Engineer: Which surface of the growth inhibitor PemK, from Pseudomonadota, does this nanobody cover?

Analyst: An exposed loop, the strand that follows it and one face of a neighbouring helix. All structures and binding outcomes here are computational estimates, and none has been measured.

Engineer: The target sequence is MNRLQVVPLTSNTGRLYPSEVVVTVGNQSSKAMADQLTTVAKERLTGKVGQLSRAELKGVEHVVKIQLGLPL

The starting nanobody is QVQLQESGGGLVQPGGSLRLSCAASGFTVRNRDMRWYRQAPGEEREFVAFIISGEDYTNYADSVKGRFTISRDNGKNTLYLQMNSLKPEDTAVYFCVAVHNPNNESWGQGTQVTVSS

This is the structural model for those sequences.
């Protein structure tokens, strides 16, 4: 499979919409925007900047479920 | 029928502490993503802290990390914001927010916090 689903991050955390959650990557705060869940080609992934903790991953999973109307 | 009522604001000196409360009715605080926002005069509302439903995952705006703590008491159906080491730039109206779904948020009326000598 040469495509992936991704949840974009932005460092602009001043407003947090319902399907967004704050995470920390590389000692910097960002927000994950589950309302912008999208598919990208694998070649657009050019480097790894960090890894989310288990708790942060659960937070992202949570807002993805909210966005998609899935059971929590 | 959903209501959020903030309390605990007031005037405090720099370096002081306050604890804000947000009493909720019409829903269970444990079952909602809950957030605090603030708005200083002439500014847009800004995110302060959140706690997600069913889990104790929390996070904060960079400007308050290490000084503020969000928590909830499910027995009292109440959200809290413990604010320590307060600074003049923390002066704002603080709002409690409940997220019911992607298209529906409830906001309280706000409580004023003033940090001044």

Numbering runs sequentially along each chain, without an antibody scheme. Each candidate mutates the template, the best binder so far. Does P102A, in CDR3, improve affinity?

Analyst: Yes, predicted affinity improves, and this becomes the template. Alanine rests against target I66 as proline did. Releasing proline's backbone constraint may help the loop settle, though the contacts don't show why.

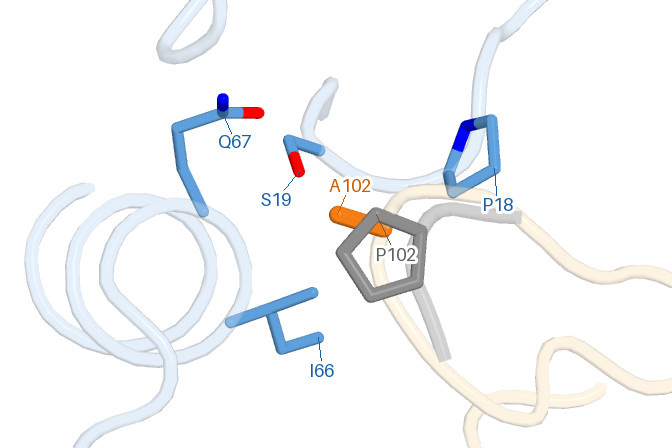
P102A near target I66 and Q67, with the old side chain gray, the new one orange and target residues blue. Only one of the repeated predictions is pictured each time, with dashes for its possible hydrogen bonds; the text goes by what most predictions agree on, which may be fewer bonds.

Engineer: What's the binding outcome of Y57F, in CDR2?

Analyst: A predicted reduction. Tyrosine hydrogen-bonds to the target's V22 backbone and lies against V21, A55, E56 and G59. Phenylalanine keeps only A55 and G59, so the hydroxyl probably holds the ring between strand and helix.

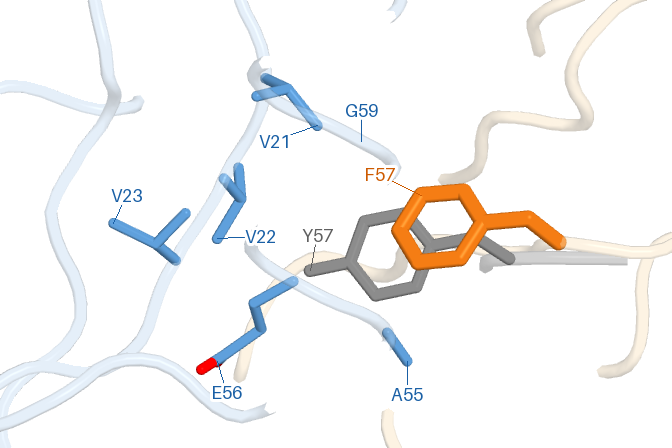
Y57F with target V21, V22, A55, E56 and G59.

Engineer: How does F50W with Y57P in CDR2, plus E105D in CDR3, rank against the template?

Analyst: Far below it in predicted binding, with no reliable docking. In the template, F50 covers target L16, V21 and V22, while E105 only grazes R15 and P18. Extra bulk at 50 or losing the ring at 57 could be responsible, but their effects can't be separated.

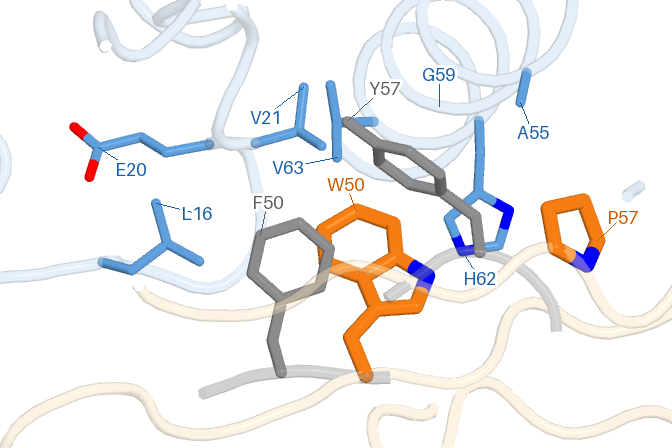
F50W and Y57P with target L16, V21, A55 and G59.

Engineer: Does R35W, in CDR1, give better affinity?

Analyst: No, far poorer predicted affinity, and the binder's placement becomes uncertain. Arginine hydrogen-bonds to the target backbone at L16, Y17, P18 and E20. Tryptophan's rigid ring presumably cannot replace that fan of donors.

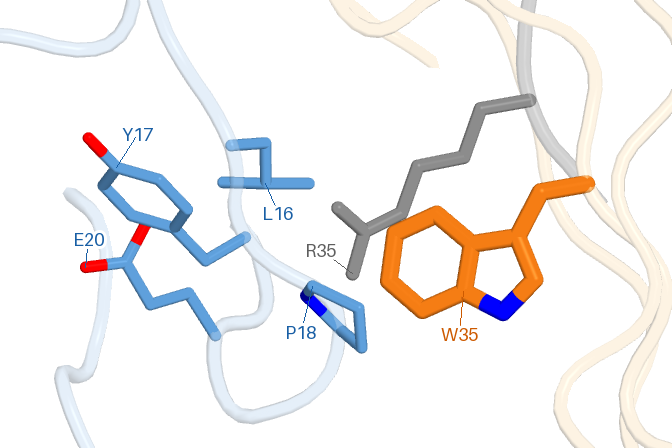
R35W beside target L16, Y17, P18 and E20.

Engineer: What comes of combining R35E with the CDR2 mutations F50M and I52T?

Analyst: A large predicted reduction, without a dependable pose. Glutamate cannot donate arginine's bonds to the target loop, methionine removes the ring over the strand, and threonine shortens a side chain touching target H62. Any of these could contribute.

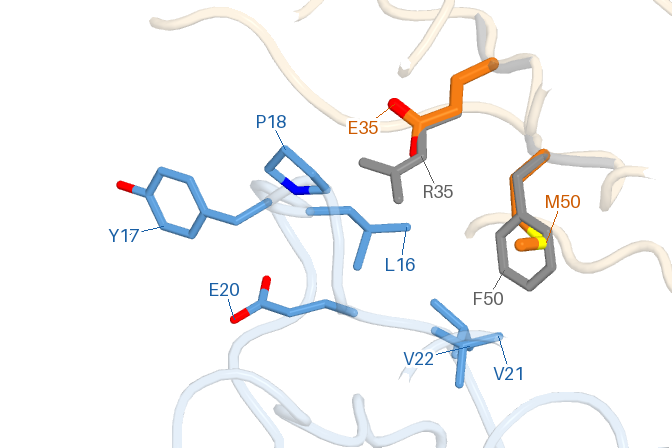
R35E and F50M, laid onto the earlier design's pose, with target L16, P18, E20 and V22.

Engineer: Where does V99L, in CDR3, rank?

Analyst: Below the template, as modelled. Valine sits against target P18, whereas leucine only brushes P18 and I66. Binder R35 loses its bonds to target L16 and Y17, suggesting the longer side chain shifts the fit. New contacts, including a salt bridge from binder E44 to target R15, don't compensate.

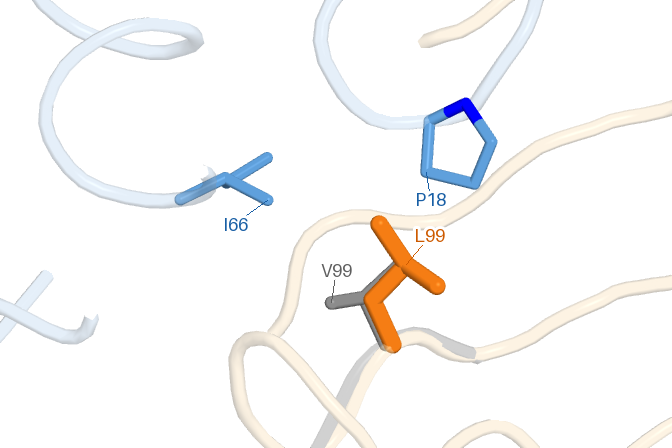
V99L near target P18 and I66, with the old binder laid onto the new pose.

Engineer: Is affinity better with D33E, in CDR1?

Analyst: No, it is predicted to be much poorer. Glutamate still touches target H62 but loses aspartate's hydrogen bond to it, and binder Y57 leaves target V21. The extra methylene may misplace the charge without gaining anything.

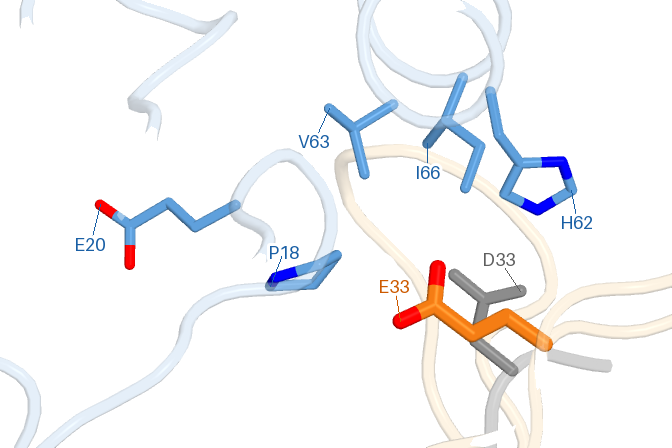
D33E with target H62, V63 and I66.

Engineer: What's the outcome of F50Y?

Analyst: No meaningful predicted shift, so the template keeps F50. Tyrosine covers the same target residues and adds a hydrogen bond to the V22 backbone. Binder Y57 loses its own bond there and its contact with V21, so this looks like an even trade.

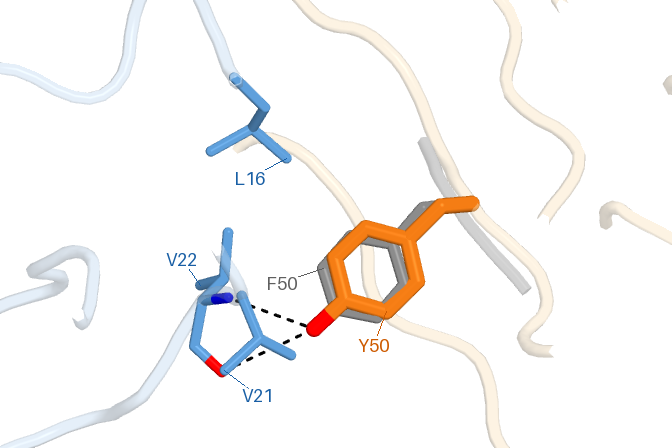
F50Y against target L16, V21 and V22.

Engineer: How does E105D rank on its own?

Analyst: Below the template in predicted binding. The shorter acid still grazes target P18 but no longer reaches R15, and binder K65 loses a hydrogen bond to target S29. Weaker attraction to R15 is plausible, though that contact was already marginal.

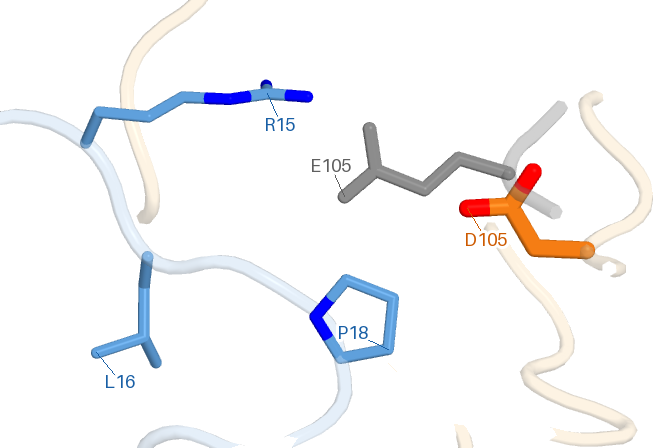
E105D near target R15 and P18.

Engineer: Does D33Y, together with H100F and N101T in CDR3, improve affinity?

Analyst: Yes, computed affinity is better, and all three enter the template. Y33 gives up target H62, instead hydrogen-bonding to the E20 backbone and lying against V63 and I66, which suits a ring with a polar tip. F100 newly brushes target I66, while T101 remains peripheral.

Elsewhere, binder I52 gains target V21 and G59, and S53 gains K58. Binder F47 loses contacts with target G14 and V22, and N59 loses its bond to the V22 backbone. No single mutation can take the credit from this comparison.

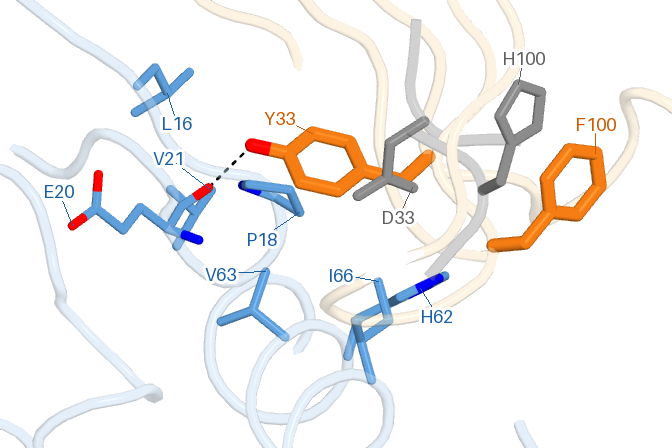
D33Y and H100F with target E20, H62, V63 and I66.

Engineer: What does I52S do to binding?

Analyst: It brings a large predicted reduction, with no trustworthy pose. Isoleucine fills the space among target V21, G59 and H62. Small, polar serine would probably leave a gap there.

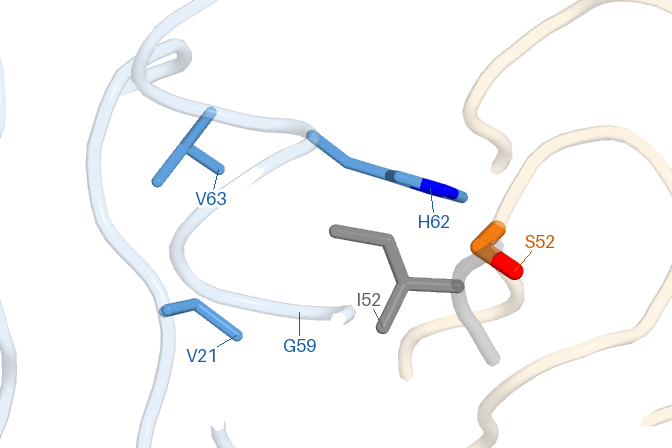
I52S with target V21, G59 and H62.

Engineer: Where does R35D stand against the template?

Analyst: Far below it in the predictions, with docking unresolved. Aspartate is short and negative, likely a poor partner for the target backbone carbonyls that arginine reaches.

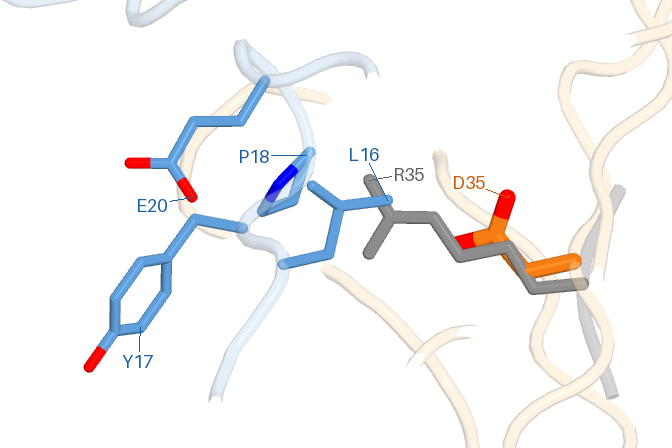
R35D beside target L16, Y17, P18 and E20.

Engineer: Does R35K give better affinity?

Analyst: No, poorer predicted affinity. Lysine keeps the positive charge but bonds only to the target's L16 backbone, although binder E105 gains contact with target P18. Charge alone seems insufficient: arginine's broad guanidinium group can span the loop.

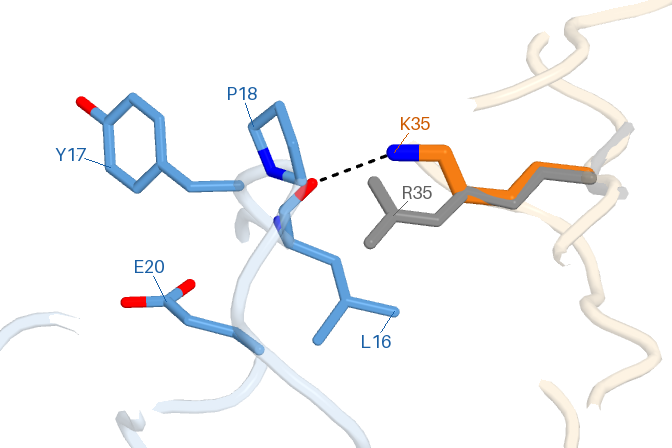
R35K beside target L16, Y17, P18 and E20.

Engineer: What's the outcome of F50Y on the present template?

Analyst: A large predicted reduction. Tyrosine again covers target L16, V21 and V22 and bonds to the V22 backbone, so the contacts don't explain it. The mutation was neutral earlier, suggesting that the interface with Y33, F100 and T101 tolerates the hydroxyl less well.

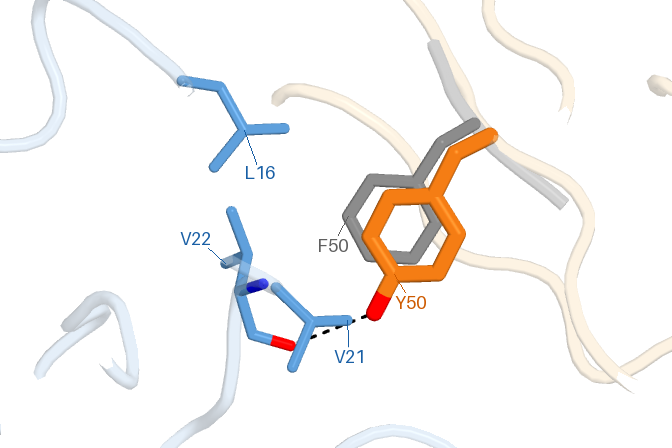
F50Y against target L16, V21 and V22.

Engineer: How does R35S with I52T and E55P, both in CDR2, rank?

Analyst: Far below the template in predicted binding, with no convincing placement. Serine lacks arginine's reach, threonine offers less hydrophobic bulk, and proline cannot make E55's salt bridge to target R54. Their individual costs are unknown.

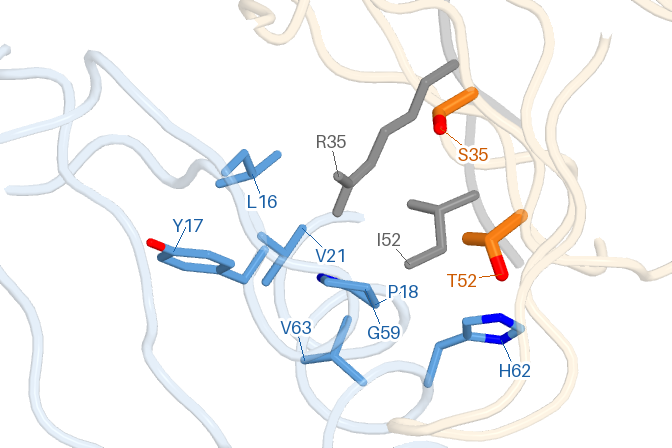
I52T and R35S with target L16, P18, V21 and H62.

Engineer: Does the reversion T101N improve affinity?

Analyst: No, modelled affinity is poorer, so threonine itself contributes in this template. Both residues only skim target P18 and I66. Threonine's branching may favor a useful CDR3 shape, but the contacts offer no explanation.

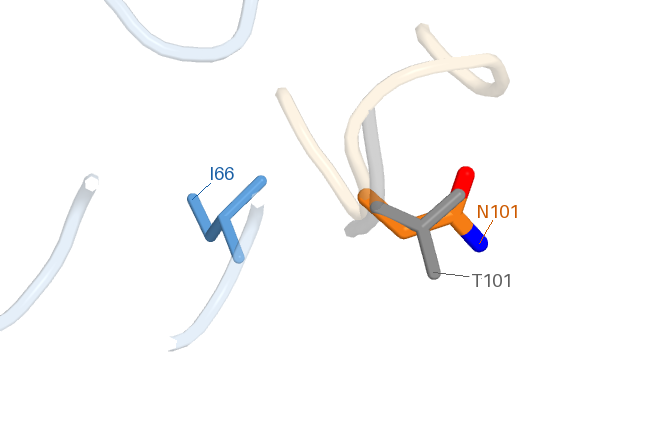
T101N near target I66.

Engineer: What's the binding outcome of E55F?

Analyst: A predicted reduction. Glutamate pairs with target R54 and touches A55 and K58, while phenylalanine lies on K58 and G59 without the salt bridge. Binder I52 and S53 also lose contacts, though F47 regains some. This positively charged end of the helix seems to prefer an acid.

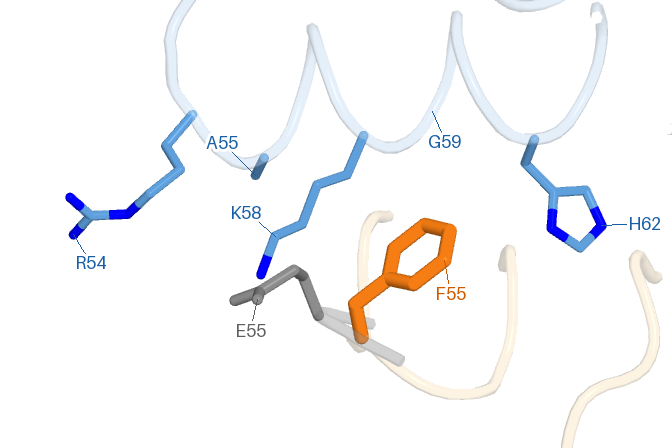
E55F with target R54, A55, K58 and G59.

Engineer: How should N59W, in CDR2, be ranked?

Analyst: Above the template in predicted binding, so it is carried forward. Both residues rest on target V22, and asparagine no longer has a backbone bond there to lose. Tryptophan's broad ring probably covers the valine more fully.

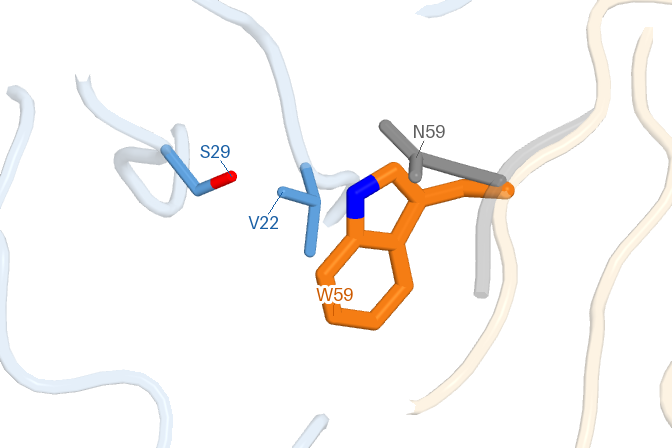
N59W with target V22 and S29.

Engineer: Do I52L, Y57F and W59N together give better affinity?

Analyst: No, far poorer predicted affinity. L52 loses target V21, and F57 loses V21 and V22, backbone bond included. N59 bonds to the V22 backbone and binder F47 regains contacts, but Y33, S53 and E55 each lose some. Y57F was unfavorable earlier and W59N undoes a gain, so leucine's share is unclear.

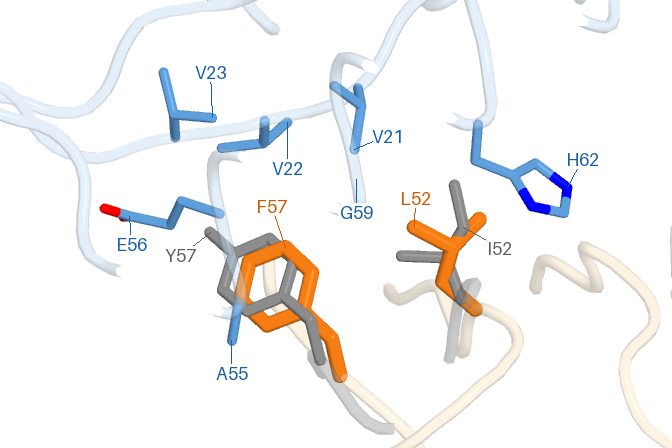
Y57F and I52L with target V21, V22, A55 and H62.

Engineer: Which design is best overall?

Analyst: The one carrying D33Y, N59W, H100F, N101T and P102A. It is predicted to bind far better than the start, with a confidently modelled interface.

Its sequence is QVQLQESGGGLVQPGGSLRLSCAASGFTVRNRYMRWYRQAPGEEREFVAFIISGEDYTWYADSVKGRFTISRDNGKNTLYLQMNSLKPEDTAVYFCVAVFTANNESWGQGTQVTVSS

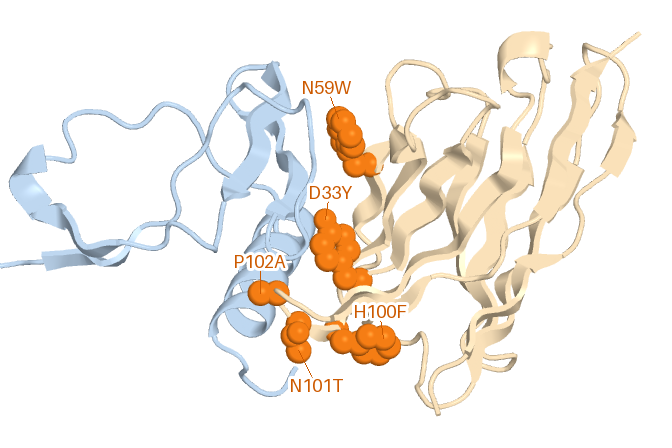
The final complex, with the target pale blue, the binder pale orange and side chains differing from the start as orange spheres.

Engineer: What does this target want from a binder?

Analyst: The predictions favor arginine at binder position 35, bonding to the backbone of the target's loop. Over the target's hydrophobic L16, V21 and V22, they favor F50 and W59, with I52 and Y57 bridging strand and helix. Y33 links the target's E20 backbone to V63 and I66, and acidic E55 meets target R54. In CDR3, they favor compact V99, T101 and A102, while F100's own contribution is unresolved.

They argue against replacing R35, even with lysine, making position 52 small and polar, removing Y57's hydroxyl or adding one to F50. They also disfavor lengthening V99, shortening E105 and trading E55's charge for a ring.